# Fitting a minibinder to a gammaproteobacterial flavoprotein

How can a small helical protein grip a surface where greasy side chains lie among polar and charged ones? That is the problem posed by this site on a predicted flavoprotein from Gammaproteobacteria. Its leucines and prolines offer nonpolar surface to cover, but beside them sit threonines, glutamines and acidic residues, which give up favorable interactions with water when buried.

The target, possibly one domain of the full protein: MNILFFNGSLRDDSQTDAIIRYFSSLLGNDARQAYWSLRDNPLPFMDPEVYGCEIEHHPNENVRRFVGEIQKSDVIFMACPTYHGTISGAFKNALDHLQKGIFSGKSVIVASTGGGIRSSTQTCDAIRAVVRALGANCLIEHIASGGPDFTQLDGRTELTEPGVQLRCQAAFDELRLAY

The starting binder, 77 residues long: MSIMEKLEELLRLARRLKRAGSKHPKVVRSAERFAEEMMELIREGRARPTPAMIETERRFMRRAEEIEEEEEDDADS

The predicted pose of the binder on its target:
Amino acid sequence: MNILFFNGSLRDDSQTDAIIRYFSSLLGNDARQAYWSLRDNPLPFMDPEVYGCEIEHHPNENVRRFVGEIQKSDVIFMACPTYHGTISGAFKNALDHLQKGIFSGKSVIVASTGGGIRSSTQTCDAIRAVVRALGANCLIEHIASGGPDFTQLDGRTELTEPGVQLRCQAAFDELRLAY
Amino acid sequence: MSIMEKLEELLRLARRLKRAGSKHPKVVRSAERFAEEMMELIREGRARPTPAMIETERRFMRRAEEIEEEEEDDADS
């Protein structure tokens, strides 16, 4: 199983990274894990003049690499901070580079951070809407979270809320049924 | 030591630090809440002991023990 973790945060020591690290810890050694950080590997604004070209010919290396990592993966785990009750602009822009069908035959898992229960759920729902427009569906289990669900331990942000940890386990269990 | 025994130990330490008026109230309350809620979930059959749970407990326990040592040294006048 090849899994891509997509960290949609632009922050150092992000809550999205903490969720990703927790979910990653549930995986066995049989999983190939890849990681894309928008902070470390930024993407240009989507250019409609090159949208739809063969990815090998896209002029930007990070766009080629990002799409390529998705193409290689069986599972895409997406974590996005909640900005103004929904997904961040940087996260949406990353998805703007994708063409319909990119998620065919793949499982998509969504997570959100930084909101109260309503807005963090709305962020997950917004990601689901984009994935649906791209021709696919996300797993039923998603991971919505907010600030109190995390604690600074050993000098970094960790996911510590038992309920959110259990939601990660539920998403992992749903994934295991598909593979 | 079983995960339940580890969580019980963490809960006792966190509550002791809370009663003592620890200078680190946020992390102490987080440790207490984690131990309490996770034990309840396990008892109810809603959570399973996993390496991830053990690691979270270990991190909390390490931090709580650091706080205990720090505040014992501060009590020596």

Every structure and binding outcome described here comes from computational prediction, and none has been measured. Each variant is made from the best design so far, called the incumbent, and is compared with it.

## Variant 1

Q: With p.Leu41Ile + p.Arg63Tyr, would the binder hold the target more firmly?

A: No, far less firmly, by prediction. In the incumbent, Leu41 in helix 2 rests against target Leu166, and Arg63 in helix 3 lies against target Leu153. The variant has no reliable placement on the target, so its contacts cannot be read and neither mutation can be blamed alone. The starting design stays.

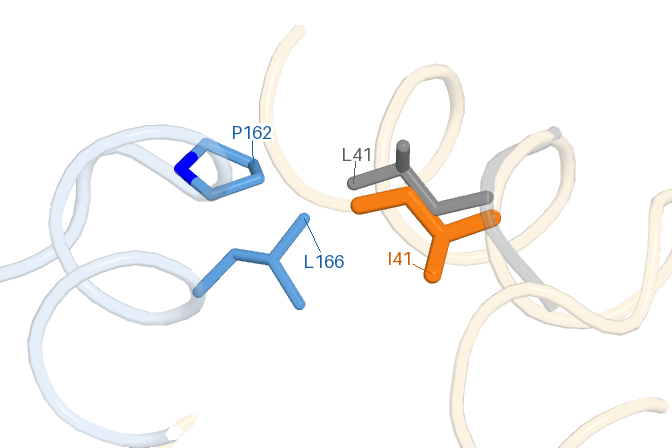
The p.Leu41Ile mutation is overlaid on the incumbent's pose, with the old side chain gray, the new one orange, and target Pro162 and Leu166 blue. In every panel, a dashed line is a polar contact in that particular model; the description keeps to bonds found in a majority of the models.

## Variant 2

Q: Does p.Phe34Leu + p.Ala52Thr raise, lower or preserve binding?

A: It lowers predicted binding sharply. Binder Phe34 in helix 2 covers target Pro162, and Ala52 in helix 3 meets target Tyr22. After the change, the binding arrangement is uncertain. Losing an aromatic face against proline could matter, as could crowding the tyrosine with a branched side chain. Both mutations are dropped.

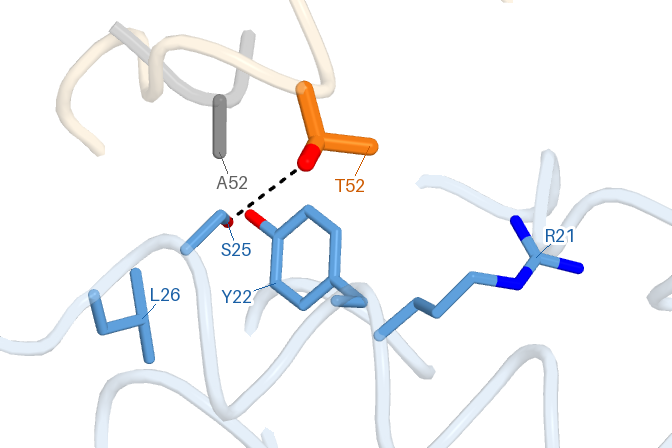
The p.Ala52Thr mutation appears with target Arg21, Tyr22, Ser25 and Leu26.

## Variant 3

Q: Does p.Val27Tyr + p.Arg59Lys make this a better binder?

A: No, it is predicted to be a worse one. In binder helix 2, Val27 only grazes target Thr151 and Leu153, whereas Tyr27 settles against Leu153. In helix 3, Lys59 keeps arginine's contact with target Leu153 and its salt bridge to Glu158, but loses the packing against Glu158 and the bridge to Asp154.

Binder Arg48 also loses its bridge to target Asp173, and Arg63 its contact with Leu153. Arginine's broad charged group may span neighboring acids better than lysine's compact one, although this pair does not isolate the effect. The incumbent stays.

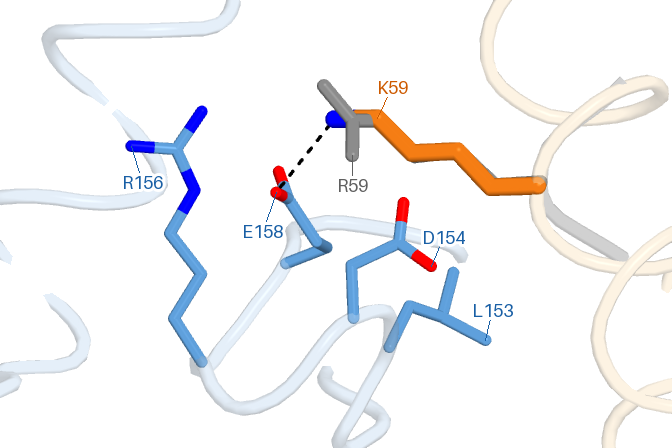
The p.Arg59Lys mutation appears with target Leu153, Asp154, Arg156 and Glu158.

## Variant 4

Q: How does p.Phe60Leu rate as a change to binding?

A: Beneficial, according to the prediction. Binder Phe60 in helix 3 touches target Thr151, Leu153 and Thr160, while the smaller Leu60 keeps just Leu153. Elsewhere, binder Met53 gains contact with target Gln165 and Leu166, and Arg48 loses its bridge to target Asp173. Less bulk may let the helix seat more comfortably, so a mutation's effect can reach beyond its own neighbors. This variant becomes the incumbent.

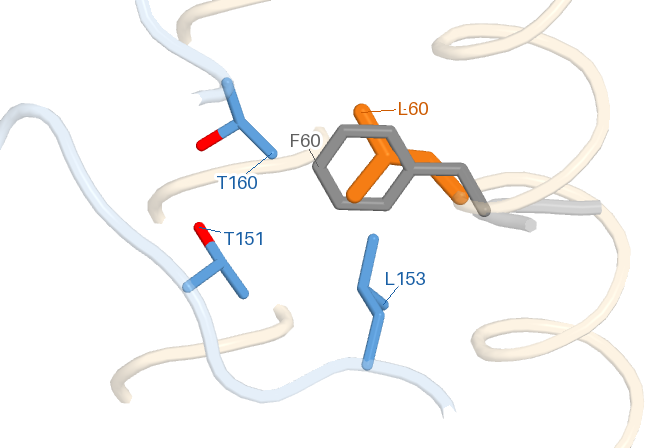
The p.Phe60Leu mutation appears with target Thr151, Leu153 and Thr160.

## Variant 5

Q: Would p.Val27Glu + p.Arg62Tyr give the binder a firmer hold?

A: No, the modelled hold is much weaker. Binder Val27 lightly brushes target Thr151 and Gln152, and Arg62 in helix 3 forms a salt bridge with target Asp154. No dependable complex emerges for the variant. Adding a negative charge while removing a positive one plausibly suits this acidic site poorly. Neither mutation is kept.

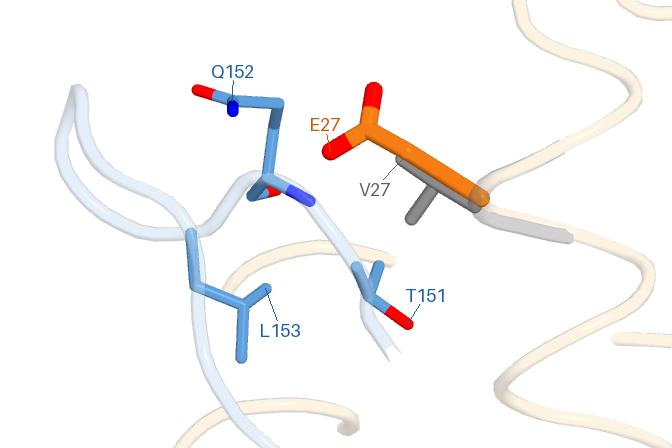
The p.Val27Glu mutation is overlaid on the incumbent's pose beside target Thr151, Gln152 and Leu153.

## Variant 6

Q: Is binding raised, lowered or preserved by p.Ser30Tyr + p.Phe34Gln?

A: Computed binding is greatly lowered. Binder Ser30 in helix 2 nestles against target Thr151 and hydrogen-bonds to it, while Phe34 covers target Pro162. The variant cannot be placed with confidence. Tyrosine may be too large for the serine's space, and polar glutamine may cover proline poorly. The incumbent is unchanged.

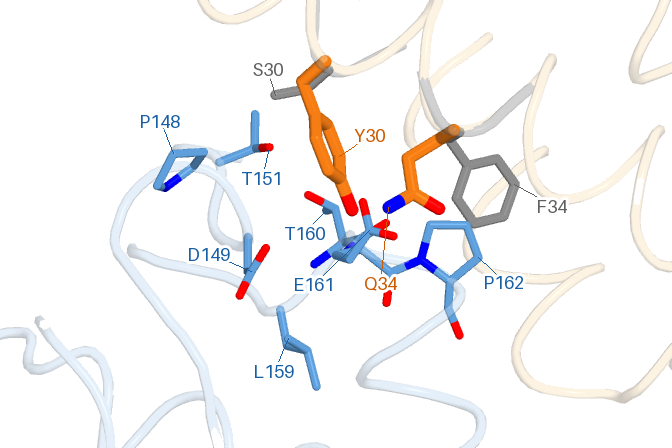
The p.Ser30Tyr + p.Phe34Gln pair is overlaid on the incumbent's pose near target residues including Thr151, Thr160 and Pro162.

## Variant 7

Q: Is the binder any better with p.Ser30Ala?

A: No, predicted binding is about the same. Binder Ala30 still sits against target Thr151 but lacks the hydroxyl that makes serine's hydrogen bond. That bond seems to add little, perhaps because water is an equally good partner. The incumbent keeps Ser30.

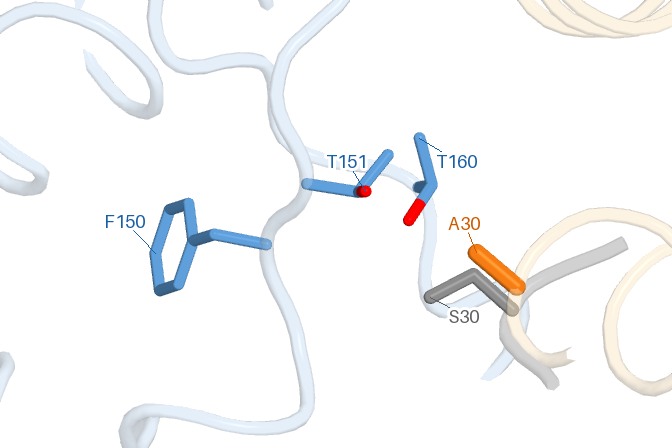
The p.Ser30Ala mutation appears with target Phe150, Thr151 and Thr160.

## Variant 8

Q: Is p.Met38Tyr + p.Ala47Val beneficial, harmful or neutral for binding?

A: Beneficial, most likely, with a large predicted gain. Binder Met38 in helix 2 touches target Pro162. Tyr38 keeps that contact, reaches target Leu166 and hydrogen-bonds to Gln165. In the binder's loop, Val47 meets Leu166, as alanine does. Binder Leu41 gives up its contact with Leu166, and Met53 no longer lies against Gln165 or Leu166.

Tyrosine seems well matched to this mixed patch, with a ring for nonpolar surface and a hydroxyl for polar partners, while valine adds nonpolar bulk. The credit cannot be divided here, and both mutations enter the new incumbent.

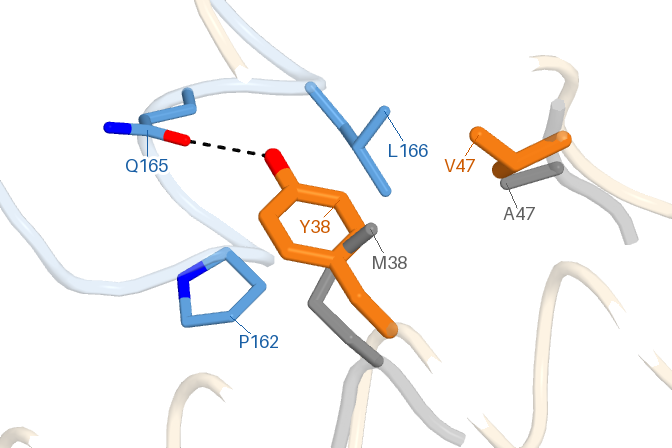
The p.Met38Tyr + p.Ala47Val pair appears with target Pro162, Gln165 and Leu166.

## Variant 9

Q: Carrying p.Val47Ala + p.Arg63Ser, would the binder grip more firmly?

A: No, it is expected to grip far less firmly. Binder Val47 and Arg63 lie against target Leu166 and Leu153, respectively, and their shorter replacements hardly reach those leucines. Binder Tyr38 also loses Leu166, and Glu66 comes near the like-charged target Asp154. Uncovering both leucines is a plausible cause. The incumbent stands.

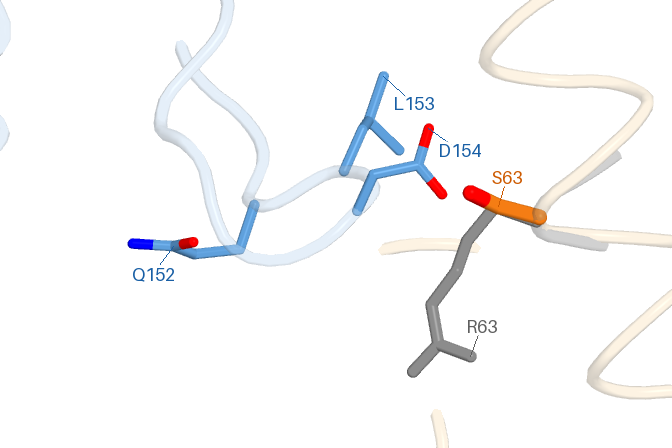
The p.Arg63Ser mutation appears with target Gln152, Leu153 and Asp154.

## Variant 10

Q: Does binding rise, fall or hold steady with p.Thr56Val + p.Arg59Tyr?

A: Predicted binding falls steeply. Binder Thr56 in helix 3 touches target Thr160 and hydrogen-bonds to Gln165, while Arg59 pairs with target Asp154 and Glu158. Valine lacks threonine's hydroxyl, and tyrosine lacks arginine's charge. Either loss could matter, but the variant's position is too uncertain to tell. Both mutations are discarded.

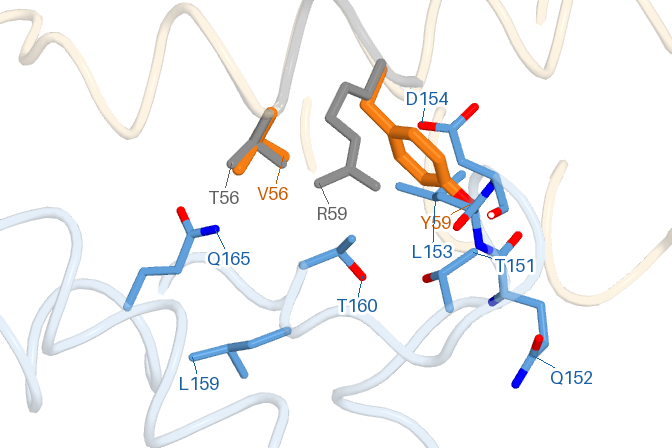
The p.Thr56Val + p.Arg59Tyr pair is overlaid on the incumbent's pose near target residues including Leu153, Asp154, Thr160 and Gln165.

## Variant 11

Q: Does p.Arg12Glu produce a better binder?

A: No, computed binding is essentially no different. Binder position 12 lies in helix 1, where neither side chain makes lasting contact with the target. Even a charge reversal appears tolerable away from the interface. Arg12 remains.

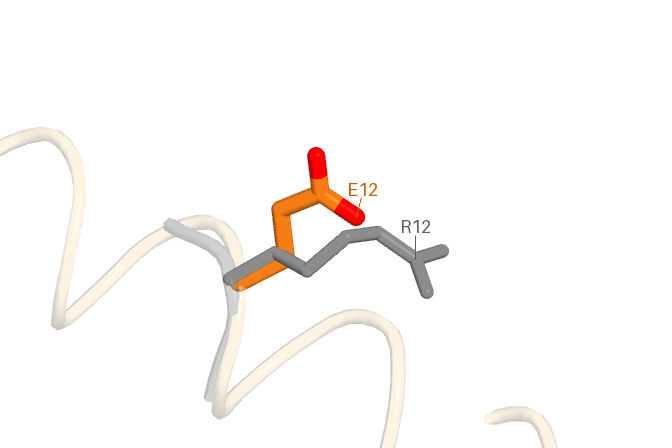
The p.Arg12Glu mutation is shown, with no target residue near enough to draw.

## Variant 12

Q: Would the binder hold on more firmly with p.Tyr38Glu + p.Glu40Lys?

A: No, far less firmly in the prediction. Binder Tyr38 engages target Pro162, Gln165 and Leu166, whereas Glu40, also in helix 2, has no consistent target partner. The variant yields no trustworthy arrangement. Suspicion falls on position 38, where a charge replaces a ring against nonpolar surface, though Lys40 may contribute. The incumbent stays.

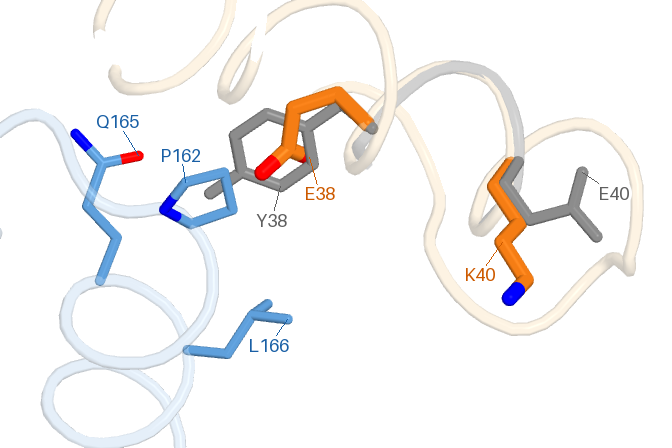
The p.Tyr38Glu + p.Glu40Lys pair is overlaid on the incumbent's pose beside target Pro162, Gln165 and Leu166.

## Variant 13

Q: Does p.Arg63Ser alone raise, lower or preserve binding?

A: It lowers predicted binding. Binder Arg63 leans on target Leu153, while Ser63 only skims Leu153 and Asp154. Binder Arg59 loses its bridge to Asp154, and Glu66 again approaches that acid. Arginine's long side chain probably serves as packing material here. The drop is smaller than in variant 9, which suggests that Val47 makes its own contribution. Arg63 is retained.

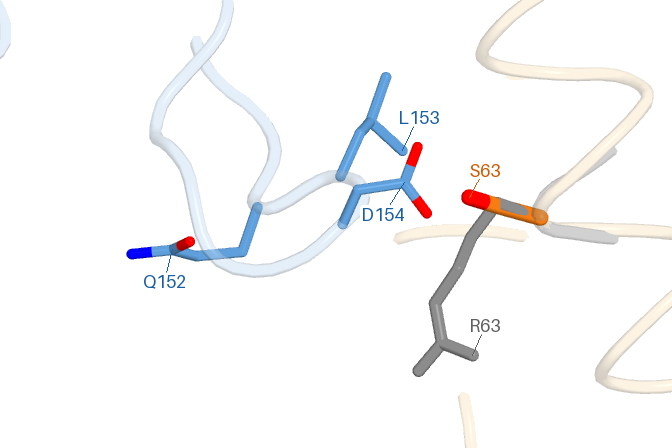
The p.Arg63Ser mutation is shown beside target Gln152, Leu153 and Asp154.

## Variant 14

Q: Does p.Asp73Ala make the binder better?

A: No, modelled binding is much the same. Neither residue at binder position 73, late in helix 3, steadily touches the target. The bridge from binder Arg62 to target Asp154 disappears without evident cost, so it may be dispensable. The incumbent keeps Asp73.

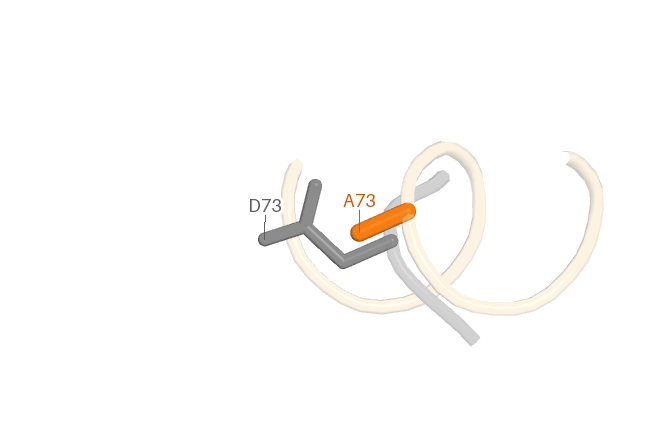
The p.Asp73Ala mutation is shown, with no target residue within drawing range.

## Variant 15

Q: How does p.Ala20Arg + p.Tyr38Arg rate for binding?

A: Harmful, most likely, with a large predicted loss. Binder Ala20 in helix 1 has no regular target contact, while Tyr38 covers target Pro162 and Leu166 and bonds to Gln165. Where the variant would sit is unresolved. Together with variant 12, this suggests that neither charge replaces the tyrosine well, although each comes with a second mutation. The incumbent holds.

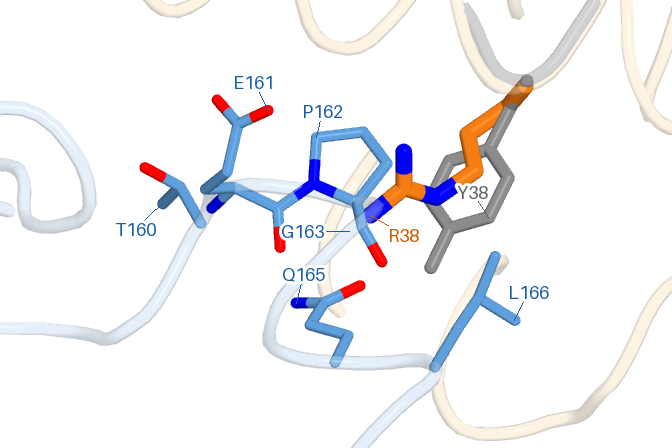
The p.Tyr38Arg mutation is overlaid on the incumbent's pose near target residues including Glu161, Pro162, Gln165 and Leu166.

## Variant 16

Q: Would p.Asp74Glu tighten the binder's hold?

A: No, the predicted hold is about as firm as before. The mutation lengthens a side chain in binder helix 3 while keeping its charge, and neither version has a persistent target contact. It is not carried forward.

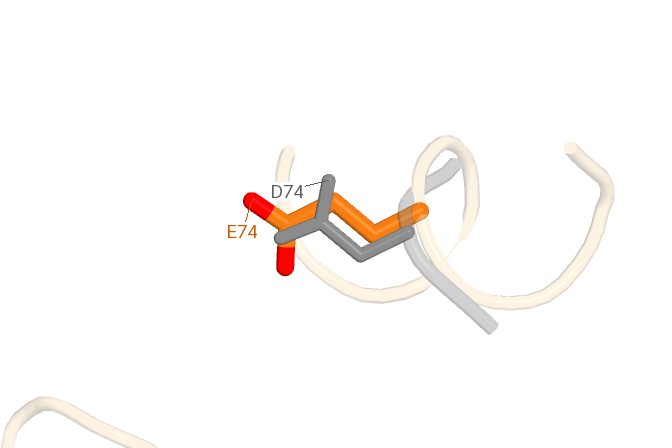
The p.Asp74Glu mutation is shown, with no target residue close enough to include.

## What this target wants from a binder

The best design overall is variant 8, which carries p.Met38Tyr + p.Ala47Val + p.Phe60Leu. Its predicted binding is far better than the starting design's, and its interface is modelled with confidence.

Its sequence: MSIMEKLEELLRLARRLKRAGSKHPKVVRSAERFAEEYMELIREGRVRPTPAMIETERRLMRRAEEIEEEEEDDADS

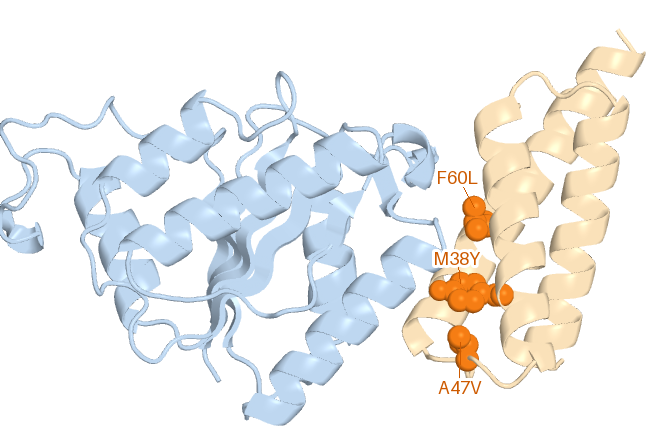
The whole final complex shows the target in pale blue and the binder in pale orange, with side chains that differ from the start as orange spheres.

The predictions favor covering the target's nonpolar side chains while giving nearby polar groups a partner. Around target Pro162, Gln165 and Leu166, that means an aromatic residue able to hydrogen-bond at binder position 38 and a branched nonpolar one at 47. Binder Phe34 and Thr56 also serve this patch and appear worth keeping, though the evidence comes only from paired mutations.

Around target Leu153, the predictions prefer leucine to phenylalanine at binder position 60 and long arginine to short serine at 63. Binder Arg59 seems suited to bridging target Asp154 and Glu158. Against target Thr151, a small residue at binder position 30 suffices, whether serine or alanine.

The predictions argue against shortening the side chains that cover the target's leucines. More tentatively, they disfavor charge at binder position 38, bulk at 30 and added acidity facing the site. The mutations tried at binder positions 12, 73 and 74, away from the interface, leave predicted binding about where it is.